# Designing a minibinder against a RICIN domain-containing protein

The surface covered by this binder was made mostly of loops, with short stretches of strand and helix between them. It presented aromatic rings, several acidic side chains, and glycines that left the backbone accessible. It belonged to a RICIN domain-containing protein from Halocatena marina, and the sequence used may represent only one domain. Every structure and outcome here reflects a computer model's view of the interface, and none was measured in a laboratory.

Target sequence: MSDTNQRDTHPVTRRTAIKSIAGVAGIGVGTLTLSGRASAVGEYLIRHMDSWKVLDATGDNHGANVVLWDYWGGDNQRWYLTFSGDERRFKNVDNGLVLGVKGSNIQNGANVTVRNPGIGPEQSWFSSPLSGGGYSFAYRNSSKVMQTDWPGNPAGNYDNGTNVYIYEERSRHNRQTWRVEEV

Starting binder, a 66-residue minibinder: MKRGEVAELLATPAGRRELRRMLRRYREHASSDAFLYKMIDALARYSGLTPEQTAELRALLDEVLA

Modelled complex:
Amino acid sequence: MSDTNQRDTHPVTRRTAIKSIAGVAGIGVGTLTLSGRASAVGEYLIRHMDSWKVLDATGDNHGANVVLWDYWGGDNQRWYLTFSGDERRFKNVDNGLVLGVKGSNIQNGANVTVRNPGIGPEQSWFSSPLSGGGYSFAYRNSSKVMQTDWPGNPAGNYDNGTNVYIYEERSRHNRQTWRVEEV
Amino acid sequence: MKRGEVAELLATPAGRRELRRMLRRYREHASSDAFLYKMIDALARYSGLTPEQTAELRALLDEVLA
């Protein structure tokens, strides 16, 4: 069975009770971390809603870049989640590195990478629901949110390898709209 | 890519060309060749590939890296 439905045996579709963590559907609660954050049960995708692509770590060392890529099942495309309220932290399943920003910078264009784990705010993303659906993720609870680079041509599609960085939040901006979903 | 799609792609010349294009593009972004082999193993496991299909997928990566 390709679905991971331990609680749902229906043959056609995955039938799950929605597991939720404050503001993120489908996420179960595990244990508390040293910082008092909760660890979600399961593995998650960070999906860009306009392209339907996911965050993909392109290496397994500190500073390795994170890009958009079609989901193909790689461990580098899946994340463990810890959370507190609307704060989210994402640890890559492949390498144990945590989603952050180079230099912990809060300037427009600062690059999203995977980083050696820490417990401070430099690896924290604050989710906010958006009126048109999906969520923004504000880095360090600043005005800078996770954003993709421009979609490529033709047809305005986001090519595999499209970079991801932080940028000043704009109302209902397709490049800034995300969803966290359990695999 | 959905579970099962890799096996379908491996089954035809056009599908194998598509997989090679994906691997070549991924190489442009990957930090090392070792990382790419690790990712291929993960993809094979996720997709439920047979040992033969896994070997075919690895052979495609070998070609890309050659």

The binder's second helix laid R25, Y26 and H29 against target W69 and its neighbours. Its third helix ran from F35, beside target T58, to Y46, beside target Y71. Each step made one substitution in the parent sequence, meaning the best binder found up to that point.

## Step 1: Y46W

Binder Y46, in the third helix, rested against target Y71, W72 and G73. In the Y46W variant, predicted recognition of the target was about equal to that of the parent sequence.

The tryptophan kept only the contact with G73, so its larger ring apparently found no extra surface to use in this setting. The substitution was not kept.

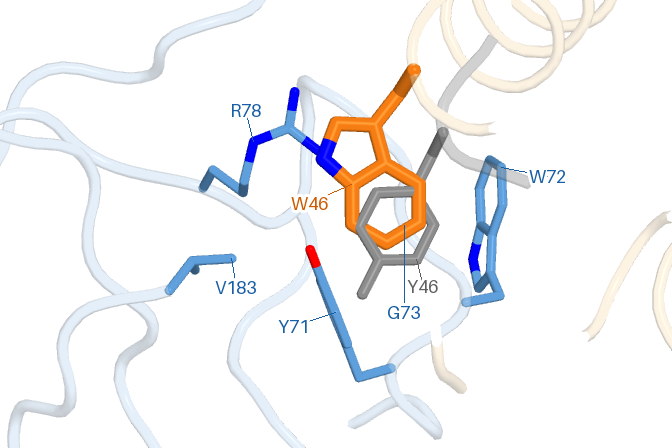
Y46W near target Y71, W72 and G73, with the old side chain in gray, the new one in orange and target residues in blue. Each close-up shows one of several predicted models, with close polar atoms joined by dashes; some don't hold up in repeat predictions, and the text doesn't count them.

## Step 2: R3A

Binder R3, in the N-terminal loop, had no consistent contact with the target. The thing to know about R3A is that it left the predicted interaction essentially alone.

Alanine made no lasting contact either, as suited a position outside the interface. Binder R25 lost its hydrogen bond to the backbone of target N160, at no evident cost. The parent sequence stayed unchanged.

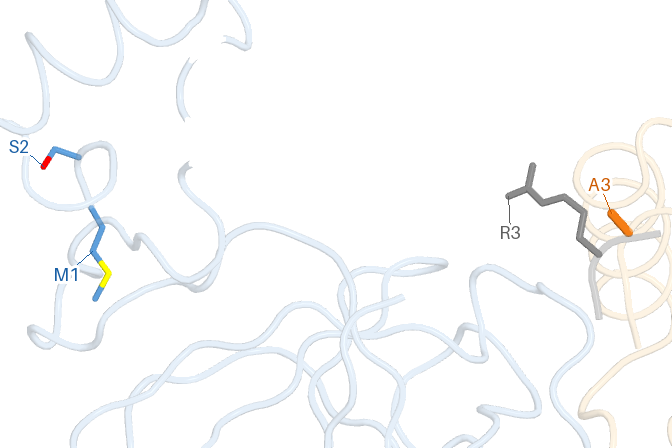
R3A, shown with the target's M1 and S2.

## Step 3: L43S

Binder L43, in the third helix, leaned on target W72. L43S was likely an improvement in binding, according to the prediction, and it entered the parent sequence.

Serine still touched W72 and added a hydrogen bond to its backbone. Binder L23 and I40 also reached W72, and binder A42 met target D75, although binder Y46 lost touch with W72. The small polar side chain probably let the helices settle closer around the target's tryptophan.

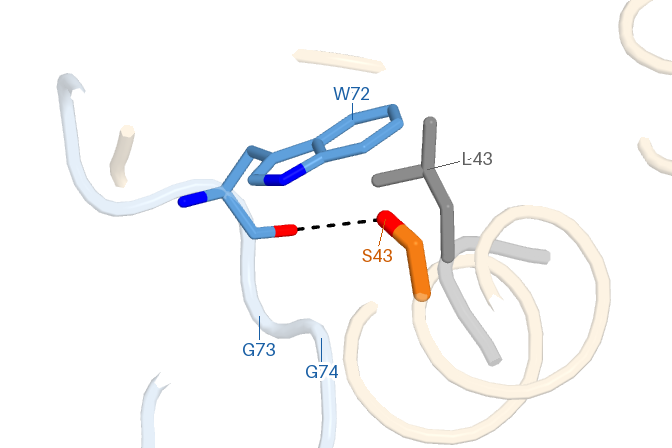
L43S beside target W72, G73 and G74.

## Step 4: Y46W with serine at 43

Binder Y46 now touched only target Y71 and G73. When this binder underwent Y46W, its complex with the target was predicted to form far more readily, and the substitution was carried forward.

Tryptophan covered Y71, W72 and G73, while binder A42 gained contact with target G74. The only difference from step 1 was serine at 43, which presumably made room for the larger ring to fit. The value of a substitution could thus depend on its neighbours.

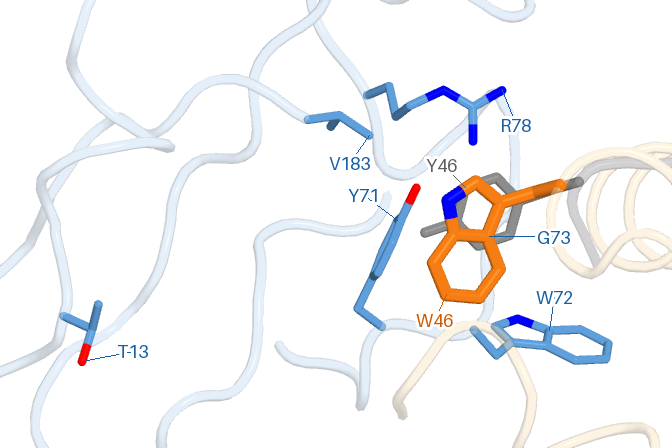
Y46W among target Y71, W72, G73 and R78.

## Step 5: F35H

Binder F35, in the third helix, lay across target T58, G59, D60 and N76. In the F35H variant, modelled recognition of the target matched that of the parent sequence, more or less.

Histidine preserved that packing and hydrogen bonded to target D60 and the backbone of target A57. A flat ring seemed sufficient here, and the new bonds may only have repaid the cost of taking polar groups out of water. Phenylalanine stayed.

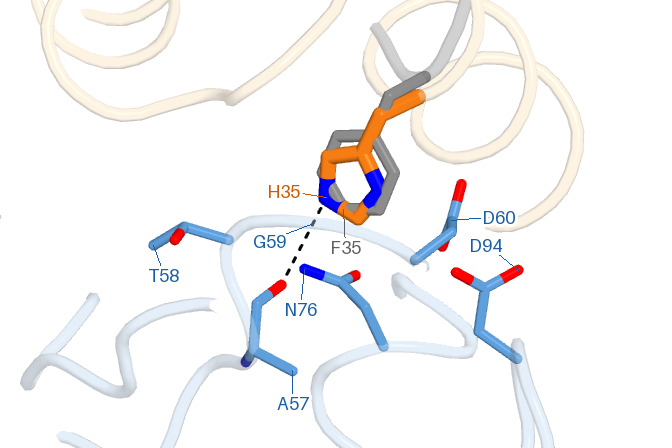
F35H against target A57, T58, G59, D60 and N76.

## Step 6: R45W

Binder R45, in the third helix, formed a salt bridge with target D75. The main point about R45W is that it greatly weakened the predicted interaction.

Tryptophan found no stable partner, and binder M39 shifted from target D94 to W72. A neutral ring could not replace a flexible positive side chain opposite an aspartate, which probably explained the loss. Arginine was retained.

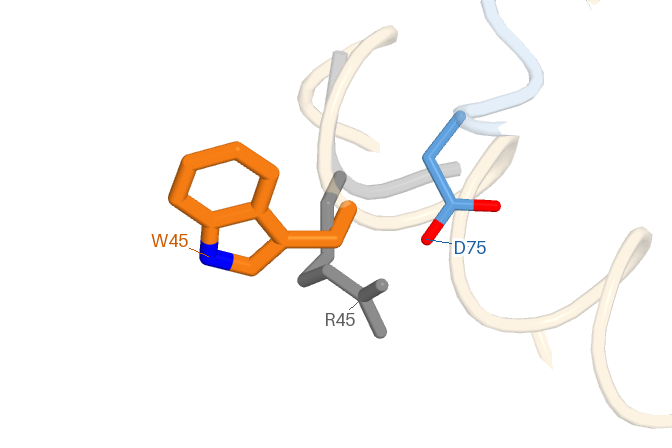
R45W and target D75.

## Step 7: W46T

Binder W46 spanned target Y71, W72 and G73. W46T was computed to be a setback and was discarded.

Threonine touched G73 and hydrogen bonded to its backbone and to target R78, but it reached neither aromatic residue. The polar gains apparently could not make up for the broad ring surface that had been removed.

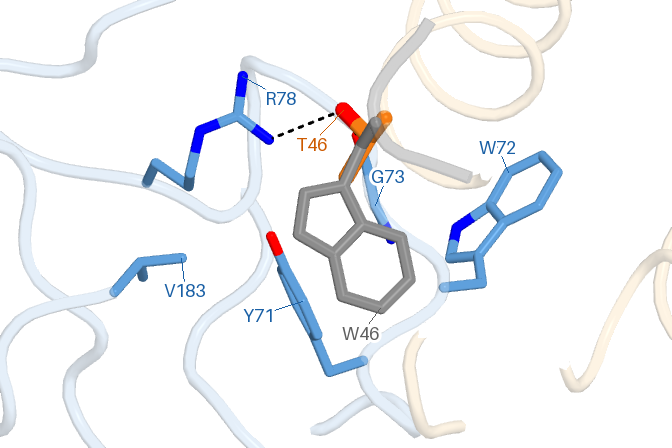
W46T near target Y71, W72, G73 and R78.

## Step 8: F35I

The ring of binder F35 covered target T58, G59, D60 and N76. With F35I, the complex was expected to form less readily, so the parent sequence was kept.

Isoleucine only grazed target A57, T58, D60 and N76, and binder Y26 moved its packing from target W72 toward T58. Taken with the tolerated histidine, this suggested that a flat shape mattered more than hydrophobicity on this shallow patch.

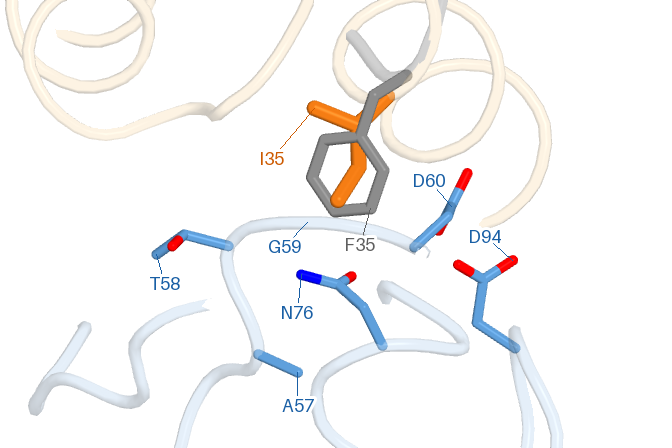
F35I beside target A57, T58, D60 and N76.

## Step 9: W46V

Binder W46 still lay against target Y71, W72 and G73. In the W46V variant, predicted recognition was far poorer than in the parent sequence, and tryptophan remained.

Valine touched only G73. Binder M22 also lost target W69 and W72, and binder L23 lost W72. Valine is about the size of threonine but lacks its hydroxyl, so it probably gave up the same aromatic packing without any polar compensation.

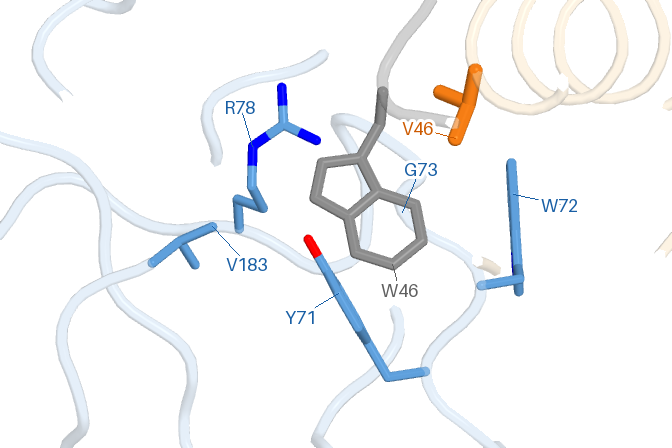
W46V with target Y71, W72 and G73.

## Step 10: M1L

Binder M1, at the tip of the N-terminal loop, made a backbone-to-backbone hydrogen bond with target Y71 and touched target W72. What mattered about M1L was that it weakened the modelled interaction.

Leucine kept the same contacts, so they did not explain the decline. Methionine was retained.

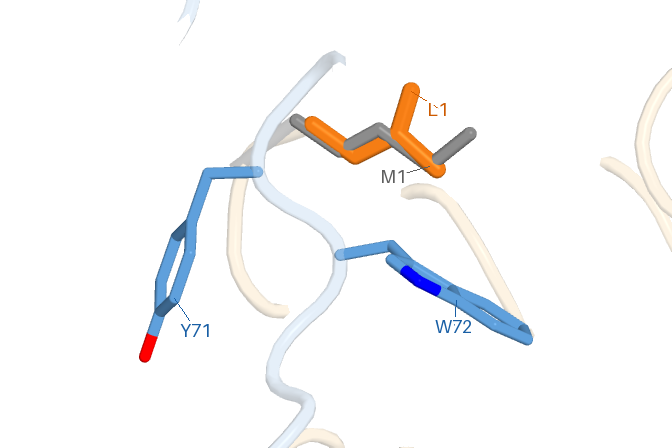
M1L next to target Y71 and W72.

## Step 11: A42S

Binder A42, in the third helix, sat against target G74 and D75. A42S was a predicted improvement and joined the parent sequence.

Serine held that packing and added a hydrogen bond to the backbone of D75. Elsewhere, binder S31 gained a hydrogen bond to target N61, and binder M39 traded target N76 and D94 for W72. A hydroxyl was probably small enough to fit this close approach while satisfying a backbone polar group.

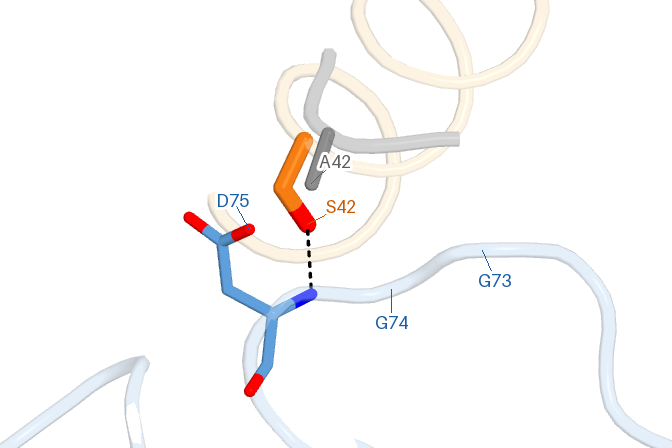
A42S against target G73, G74 and D75.

## Step 12: S43M

Binder S43 touched target W72 and hydrogen bonded to its backbone. Once the binder underwent S43M, the complex was predicted to form far less readily, and the variant was dropped.

Methionine touched W72 but could not make the hydrogen bond. Like the original leucine, it was probably too bulky and nonpolar for a site that offered backbone at short range.

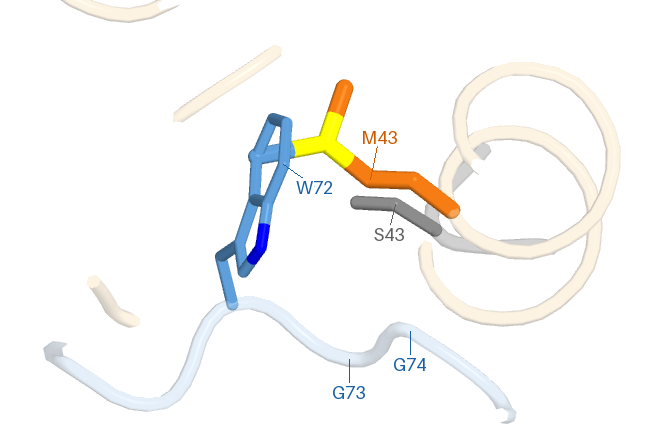
S43M beside target W72, G73 and G74.

## Step 13: S42Y

Binder S42 fitted against target G74 and D75, with a hydrogen bond to the D75 backbone. In the S42Y variant, computed recognition was much poorer than in the parent sequence, so serine stayed.

Tyrosine touched D75 and reached out to hydrogen bond with target D94, but gave up G74 and the backbone bond. Binder W46 also lost a hydrogen bond to target Y71. The ring likely pried open a gap that had suited alanine and serine.

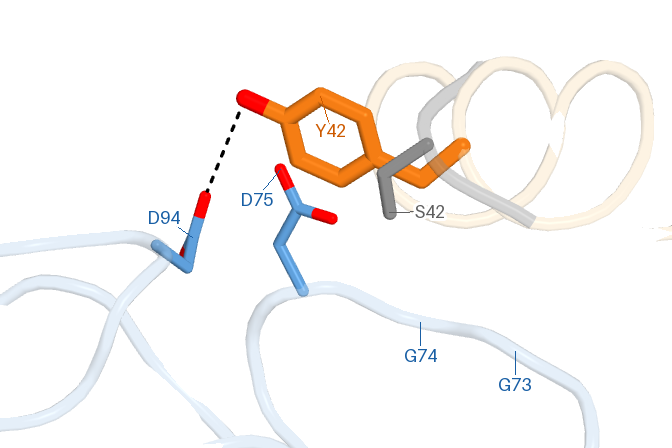
S42Y among target G74, D75 and D94.

## Step 14: K38L

Binder K38, in the third helix, formed salt bridges with target D60 and D94. The thing to note about K38L is that it severely weakened the predicted interaction.

The variant could not be placed reliably on the target, so its contacts were unknown. Leucine has no charge to offer the aspartates, which suggested that lysine had helped fix the binder's position. Lysine was kept.

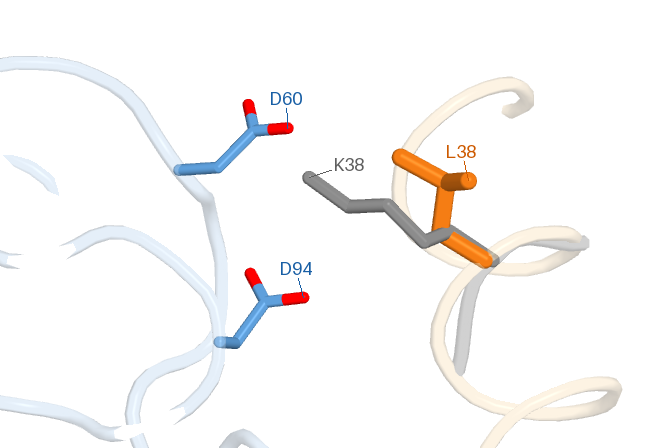
K38L near target D60 and D94, with the variant laid onto the pose of the parent sequence.

## Step 15: M39V

Binder M39, in the third helix, rested on target W72. M39V was likely a wash for predicted binding and was not adopted.

Valine touched W72 as well. A shorter hydrophobic side chain seemed enough to maintain this contact.

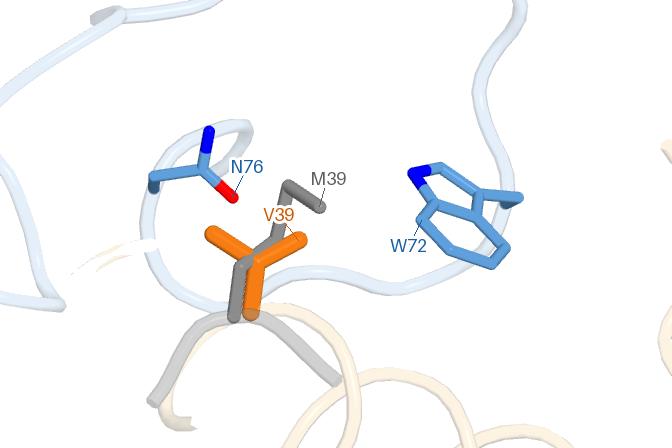
M39V near target W72 and N76.

## Step 16: S31E

Binder S31, in the loop between the second and third helices, paired its backbone with that of target T58 and hydrogen bonded to target N61. After S31E, the complex was expected to form about as readily as before, and serine remained.

Glutamate kept those bonds, touched target G59 and N61, and hydrogen bonded to the backbone of target D60 and N61. However, binder Y26 lost its packing with target W72, and binder H29 its packing with T58. The gains and losses may have cancelled.

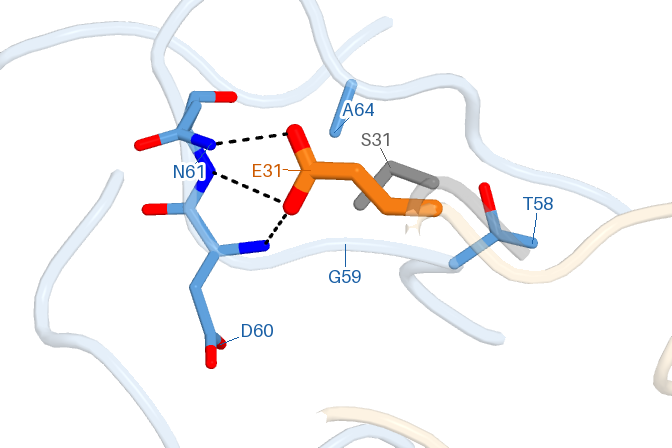
S31E along target T58, G59, D60 and N61.

## Step 17: A30R

Binder A30, in the same loop, just brushed target T58. In the A30R variant, predicted recognition fell below that of the parent sequence, which was kept.

Arginine formed a salt bridge with target D56 and lay against target T58 and W69. Meanwhile, binder Y26 lost both its hydrogen bond and its packing with D56, and binder M22 lost W69. The new salt bridge apparently displaced interactions worth more than it supplied.

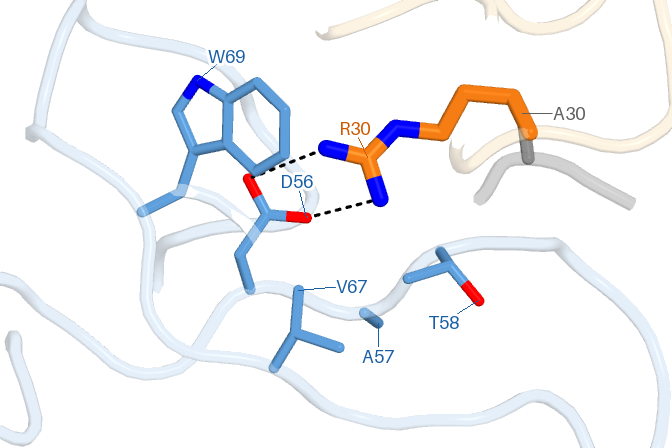
A30R among target D56, T58 and W69.

## Step 18: L23M

Binder L23, in the second helix, touched target W72. The point about L23M is that it weakened the computed interaction, and it was set aside.

Methionine made no persistent contact, and binder M22 and Y26 also lost their packing with W72. Leucine's compact, branched shape probably helped organize the side chains around that ring.

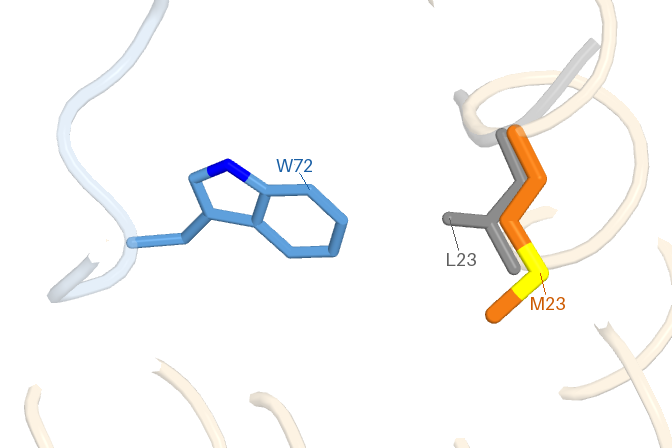
L23M and target W72.

## The resulting design

The best design arose at step 11 and carried L43S, Y46W and A42S, all in the third helix. Its interface was modelled with confidence, and its predicted binding was far better than that of the starting binder.

Final binder: MKRGEVAELLATPAGRRELRRMLRRYREHASSDAFLYKMIDSSARWSGLTPEQTAELRALLDEVLA

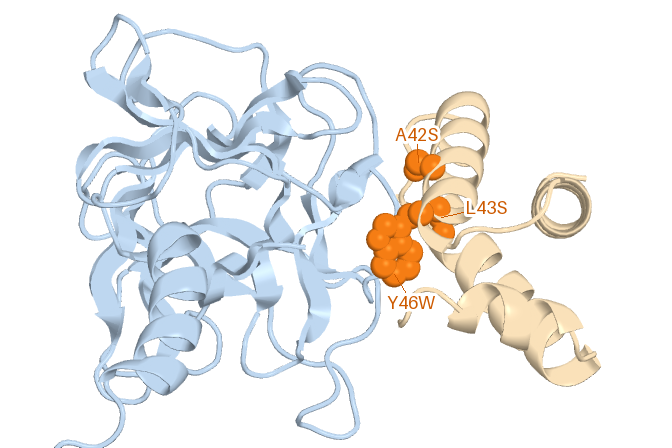
The whole final complex, with the target in pale blue, the binder in pale orange and the side chains that differ from the start as orange spheres.

## What this target wanted from a binder

The predictions favored enclosing target W72, which binder M1, M22, L23, Y26, M39, I40, S43, W46 and L57 all touched. Where the third helix passed the target's backbone from W72 to D75, they favored serines at binder positions 42 and 43. With serine at 43, tryptophan was preferred at 46. They also favored a flat ring at binder position 35, and positive charges at 38 and 45 facing target D60, D94 and D75. Binder positions 3, 31 and 39 tolerated the alternatives tried.

The changes to avoid, by the same predictions, were bulk at 42 or 43, short branched side chains at 35 or 46, and hydrophobic replacements for K38 or R45. Even exchanging leucine and methionine at 1 or 23 was unfavorable. An added salt bridge did not pay when it took target D56 away from binder Y26.